Researcher: The target is the tape measure chaperone from Eclunavirus. Its site mixes greasy helical surface with charged side chains, so a binder must cover the first without stranding the second away from water.

The target sequence is: MAKMKLTIKKRPNFNLKLELQMPDTDDLAVVNLTVEHRKAKELGALFNAPPEERLDDVTFFKEFVKGWDLEEEFNDENIREVIEWFPNIMVTFTYEYMKALTGQRVKN

The starting nanobody, numbered sequentially rather than by an antibody scheme, is: EVQLVESGGGLVQAGESLRLSCAASGSIDHIIQMGWYRQPPGKQREGVAAIIFDEDTNYAESVKGRFAISKANAKNTVYLQMNSLRPEDTAVYYCKVLIYRYWYWGQGTQVTVSS

In silico complex, binder last:
């Protein structure tokens, strides 16, 4: 297993695989997202925003996600379609993303 | 939308145990953070225990070694095991969960510990 020296420089974007439950099969639907590595303070600000400062779902998704492996183009209209067709995607995404960043505690 | 209902409170003697349950109306898979809070009589609500991603647990200093937080996904339920109870543990206990970017609170269950 290779090791790398810890650095405080901005980290590269990384792949986040989501597996979504489908209503018509036991198989999982898979999407691979390209996501930005965000700092704990930035995550706290976005997740703990008061109701009047909360971003809509599409804008919130784009704060972290920069691309995907779906056939459809990565843009606001298609992101909205995905969220509407797969309402659990936002729950799954935020869980897996936060877990990938070492499970930082979200205080409130 | 998730609704939470606490149960398992009651009147107990000092030194006894209680297990609080927090039943969820929906799946509790993908809970980012779950916790138990309590409000003692005439005091502000305070944190008791939290679990993050089913991995990291945190406890208030006053309950360490006595209380344990857990969940059972198959039952959509979050638990707080409270051992070696003391009169100062008397409070209304609330469960709280973070799913996506929304915090959900239970209505509370009363725990009263007599000496």
């Amino acid at each position: 297993m290779a090791k790398m020296k810890l650095t405080i420089k901005k980290r590269p974007n990384f792949n986040l695989k989501l597996e979504l439950q489908m209503p018509d099969t036991d198989d999982l639907a898979v999407v691979n997202l390209t996501v930005e590595h965000r700092k704990a303070k930035e995550l706290g600000a976005l997740f703990n925003a008061p109701p009047e400062e909360r971003l809509d779902d599409v804008t919130f998704f784009k704060e972290f996600v920069k691309g995907w492996d779906l056939e459809e183009e990565f843009n606001d209209e298609n992101i909205r379609e995905v969220i509407e067709w797969f309402p659990n995607i936002m729950v799954t995404f935020t869980y897996e993303y936060m877990k990938a960043l070492t499970g930082q505690r979200v205080k409130n | 939308e998730v609704q939470l209902v606490e149960s398992g409170g009651g009147l107990v003697q000092a030194g006894e145990s209680l297990r609080l349950s927090c039943a969820a109306s929906g799946s509790i898979d993908h809970i980012i953070q779950m916790g138990w809070y309590r409000q003692p009589p005439g005091k502000q609500r305070e944190g008791v225990a939290a679990i993050i991603f089913d991995e990291d647990t945190n406890y208030a200093e006053s309950v360490k070694g006595r209380f344990a937080i857990s969940k059972a996904n198959a039952k959509n339920t979050v638990y707080l095991q409270m051992n070696s109870l003391r009169p100062e543990d008397t409070a209304v206990y609330y469960c709280k969960v973070l799913i996506y970017r929304y915090w959900y609170w239970g209505q509370g269950t009363q725990v009263t510990v007599s000496s």

Modeller: Every structure and outcome here comes from computation, not measurement.

Researcher: In the binder's CDR2, E55 grazes target K99. Tighter or looser binding after E to W at position 55?

Modeller: Looser, by prediction. No reliable pose emerges, so contacts can't explain it, though the indole may be too bulky here.

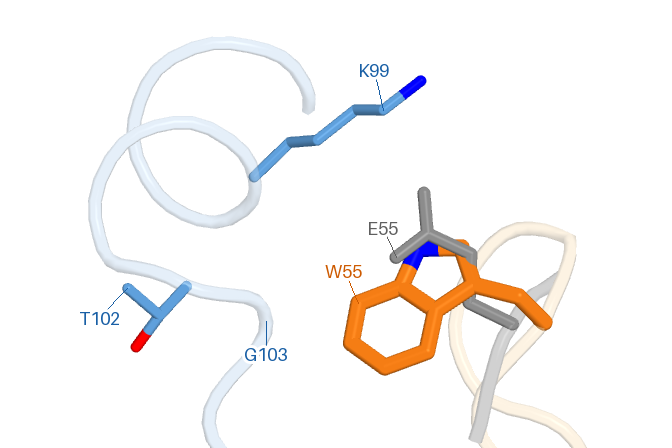
E to W at position 55, overlaid on the earlier pose, with the old side chain gray, the new one orange and target K99, T102 and G103 blue. Throughout, dashed lines are the polar contacts of just the one model drawn; only those that persist from model to model count as bonds in the text.

Researcher: Binder D54 lightly touches target Y95. Might D to Q at position 54 make a weaker binder?

Modeller: Yes, a weaker one is predicted, with no convincing placement. Glutamine's extra length may fit poorly. The starting sequence remains the working design.

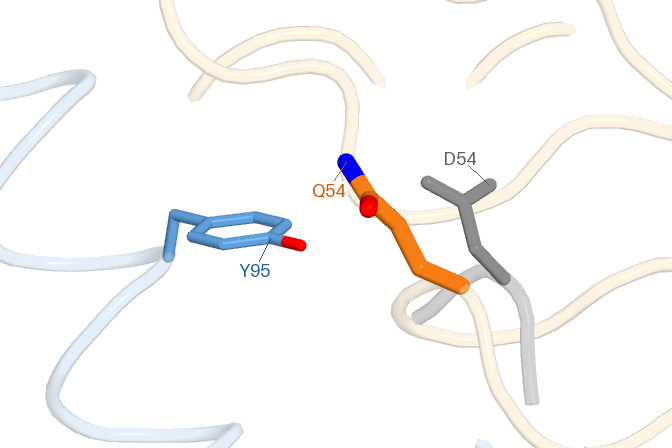
D to Q at position 54, overlaid on the earlier pose beside target Y95.

Researcher: In CDR1, I31 also brushes target Y95. I need something at least as good as the working design. Does I to A at position 31 clear that bar?

Modeller: Yes, it is predicted to surpass it and becomes the working design. A31 still only brushes target Y95, but binder D54 gains a hydrogen bond to that tyrosine. Less bulk may let the loops settle differently.

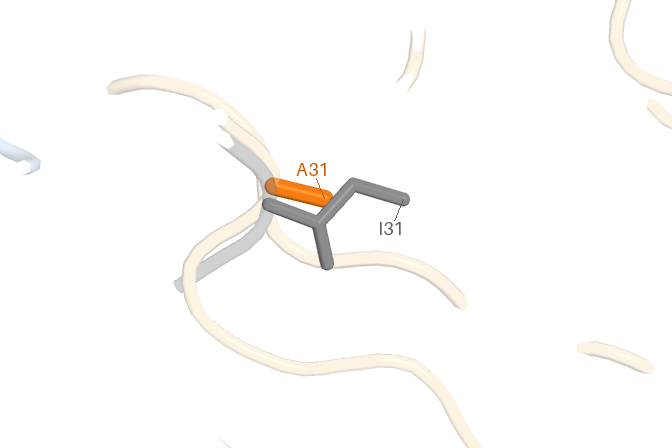
I to A at position 31, with no target residue close enough to draw.

Researcher: Binder D54 now has that bond to target Y95. Claim: D to S at position 54 gives a better binder. Agree or disagree?

Modeller: Disagree; predicted binding is about equal, so D54 stays. Serine scarcely reaches target Y95, suggesting the hydrogen bond is dispensable.

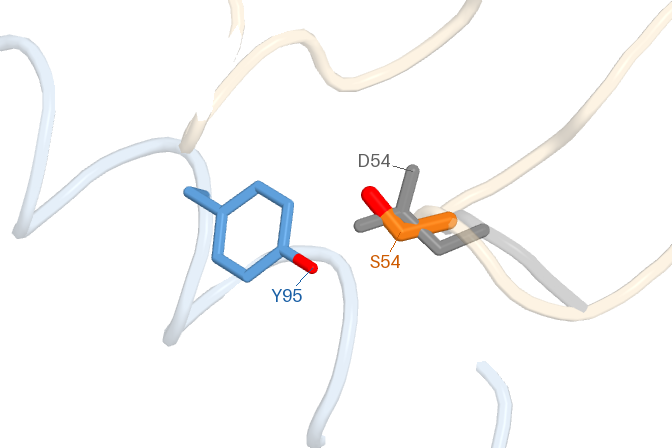
D to S at position 54, beside target Y95.

Researcher: Binder E55 now skims target Q104. Tighter or looser after E to D at position 55?

Modeller: Neither, really, in the prediction, and E55 stays. Aspartate makes no lasting contact, so probably neither acid contributes much.

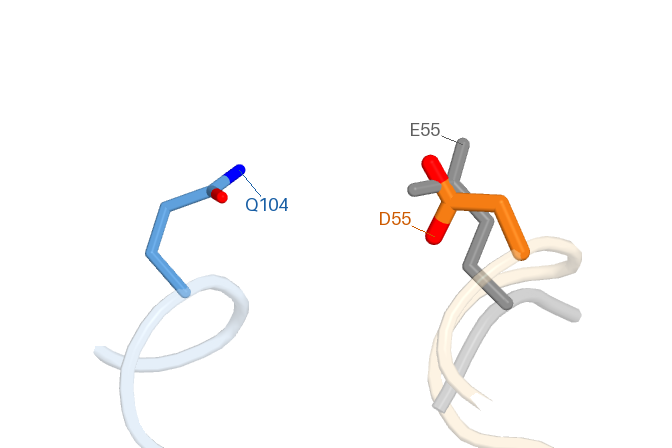
E to D at position 55, beside target Q104.

Researcher: In CDR2, F53 rests against target Y95, M98, K99, T102 and Q104. Does F to V at position 53 weaken binding?

Modeller: It is predicted to strengthen it, in fact, and V53 is carried forward. Valine retains target Y95, M98 and K99, while binder I32 trades target Y95 for F47 and M98. The smaller hydrophobe may let the neighbouring loop sit better.

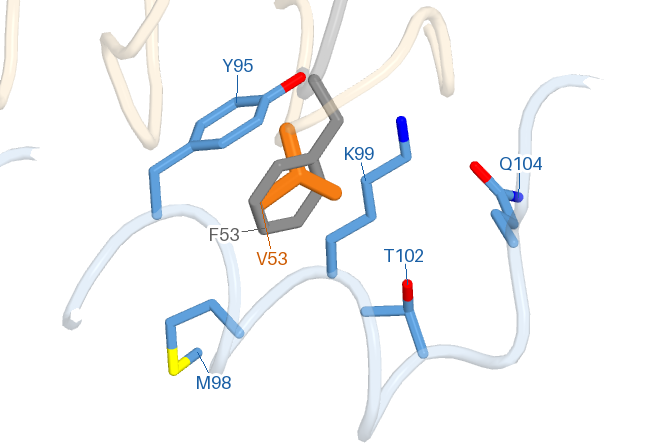
F to V at position 53, among target Y95, M98, K99, T102 and Q104.

Researcher: So binder I32 lies against target F47, T94 and M98. Does I to F at position 32 at least match the working design?

Modeller: No, its predicted binding falls far short, and I32 stays. There is no trustworthy pose; a rigid ring may overcrowd the space that isoleucine fills.

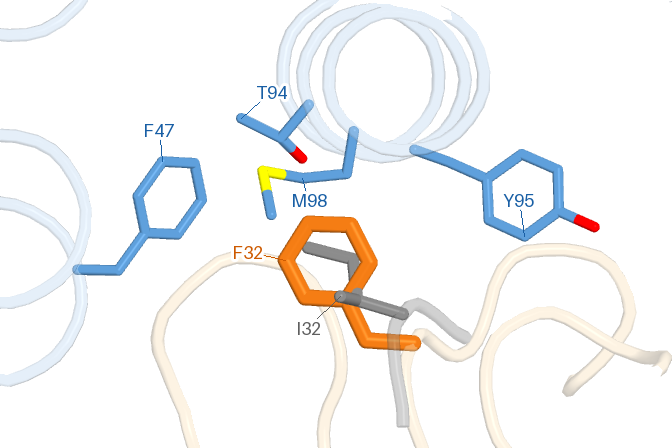
I to F at position 32, with target F47, T94, Y95 and M98.

Researcher: Binder E55 currently has no stable contact. Claim: E to I at position 55 improves binding. Agree?

Modeller: Agree, it is modelled to bind better, and I55 joins the working design. It leans on target K99, and binder V53 gains target T102. A moderately sized hydrophobe plausibly suits the hydrocarbon stem of lysine.

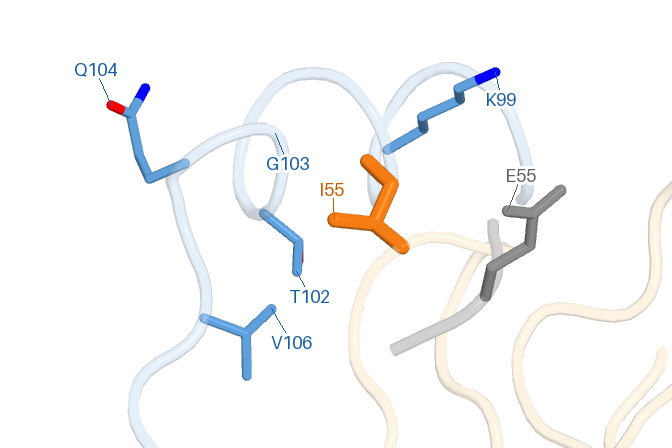
E to I at position 55, near target K99, T102, G103, Q104 and V106.

Researcher: In CDR1, H30 sits against target T92 and Y95. Tighter or looser after H to R at position 30?

Modeller: Neither, as computed, so H30 stays. Arginine meets the same two residues, and its charge apparently adds little.

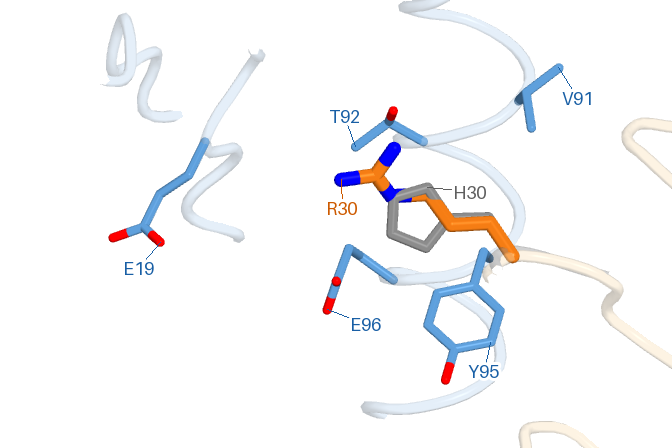
H to R at position 30, near target E19, V91, T92, Y95 and E96.

Researcher: Binder D29 hardly meets target Y95. I wonder whether D to A at position 29 makes a weaker binder.

Modeller: Not weaker, just equivalent in the prediction; D29 stays. Alanine is similarly peripheral, which may explain the tolerance. Binder D54 loses its packing against target Y95 at no evident cost.

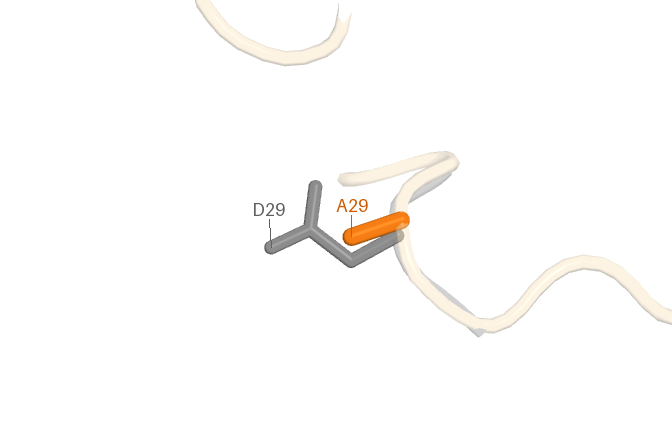
D to A at position 29, with no target residue close enough to draw.

Researcher: In CDR3, Y100 hydrogen-bonds to target D57 and nestles against D57, F60, M90, V91 and T94. Is Y to M at position 100 at least as good as the working design?

Modeller: No, it is predicted to fall short. Methionine keeps only target M90, probably because it lacks both the broad ring and the hydroxyl. Y100 stays.

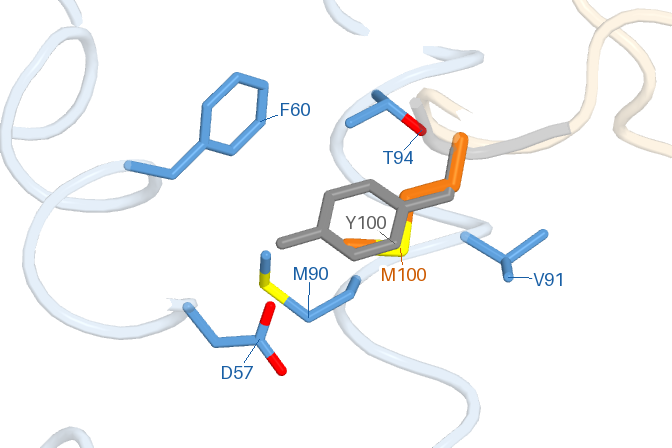
Y to M at position 100, among target D57, F60, M90, V91 and T94.

Researcher: Binder Y102 lies against target R54. Claim: Y to H at position 102 binds better. Agree or disagree?

Modeller: Disagree; it is computed to be about equal, so Y102 stays. Histidine only grazes target R54, suggesting that close packing there matters little.

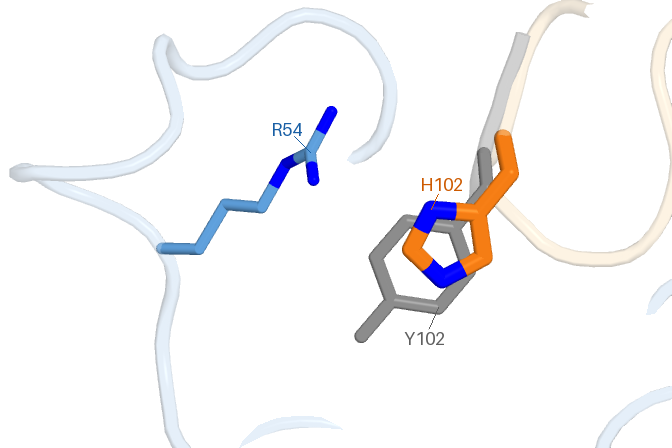
Y to H at position 102, beside target R54.

Researcher: Binder Y100 still bonds to target D57 and covers F60, M90, V91 and T94. Tighter or looser after Y to R at position 100?

Modeller: Far looser, by prediction, with no dependable pose, so the mutation is dropped. Arginine could in principle pair with target D57, but burying its charge in this largely nonpolar patch is probably costly.

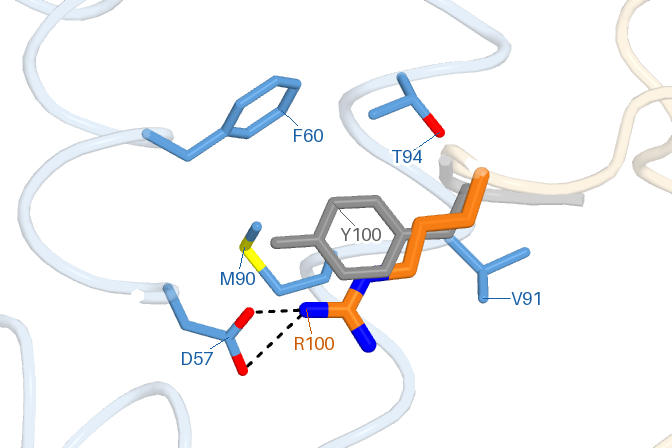
Y to R at position 100, with target D57, F60, M90, V91 and T94.

Researcher: Binder D29 still just brushes target Y95. Would D to Q at position 29 weaken binding?

Modeller: No, equivalent binding is expected, and D29 stays. Glutamine makes the same glancing contact, consistent with a position on the fringe.

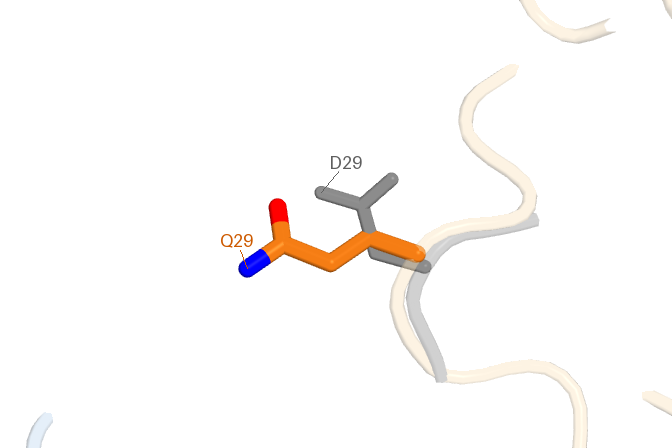
D to Q at position 29, with no target residue close enough to draw.

Researcher: Binder H30 rests on target T92 and Y95. Does H to N at position 30 meet the working design's standard?

Modeller: Yes, it is predicted to match it, though H30 stays. Asparagine hydrogen-bonds to target T92 and still lies against Y95. The new bond may merely replace one with water.

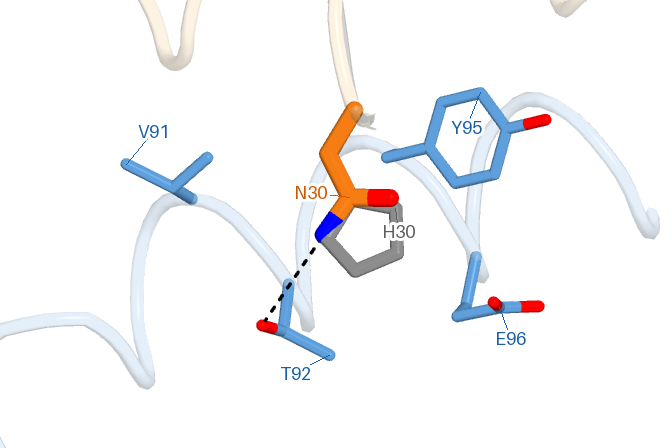
H to N at position 30, near target V91, T92, Y95 and E96.

Researcher: In CDR3, I99 contacts target V91. Claim: I to L at position 99 gives a better binder. Agree?

Modeller: Disagree; modelled binding is about equal, and I99 stays. Leucine only skims target V91, so that contact seems secondary.

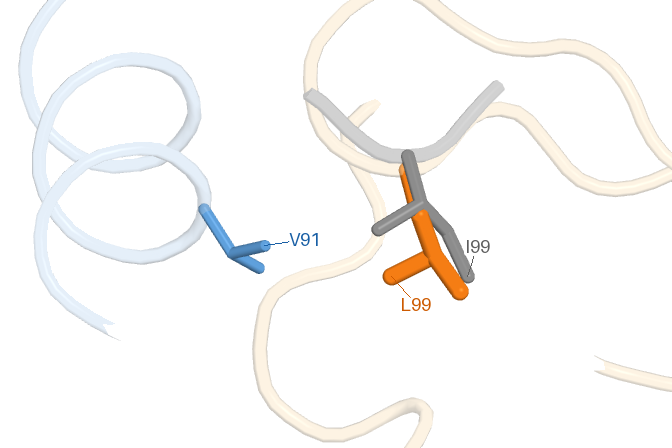
I to L at position 99, beside target V91.

Researcher: Which design comes out best overall?

Modeller: The one combining I to A at position 31, F to V at position 53 and E to I at position 55. It is predicted to bind far better than the start, with a confidently modelled interface.

Its sequence is: EVQLVESGGGLVQAGESLRLSCAASGSIDHAIQMGWYRQPPGKQREGVAAIIVDIDTNYAESVKGRFAISKANAKNTVYLQMNSLRPEDTAVYYCKVLIYRYWYWGQGTQVTVSS

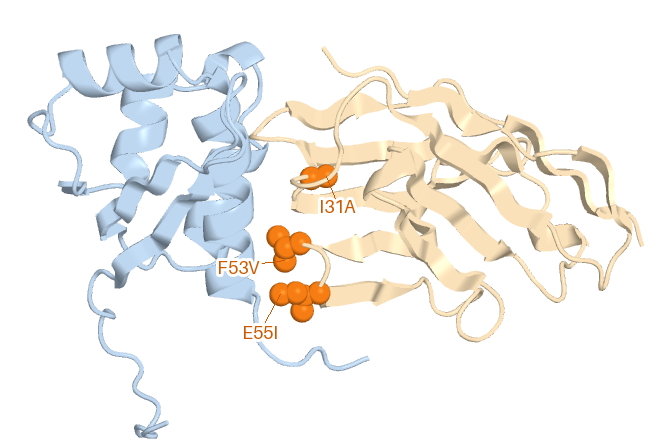
The whole final complex, with the target pale blue, the binder pale orange and side chains that differ from the start as orange spheres.

Researcher: What does this target want from a binder?

Modeller: The predictions favor tyrosine at binder position 100, covering the nonpolar patch while bonding to target D57, and isoleucine at 32, against target F47, T94 and M98. Binder R101 adds a salt bridge to target D57 and a hydrogen bond to the target's L55 backbone, while binder W103 hydrogen-bonds to target N48, though no mutation tests either residue.

They also favor a small residue at binder position 31 and compact, branched hydrophobes at 53 and 55, along the target helix bearing Y95, M98 and K99. Binder positions 29, 30, 99 and 102 tolerate the replacements tried, and 54 accepts short polar side chains. The mutations to avoid, on these predictions, are glutamine at 54, tryptophan at 55, methionine at 100 and, above all, phenylalanine at 32 or arginine at 100.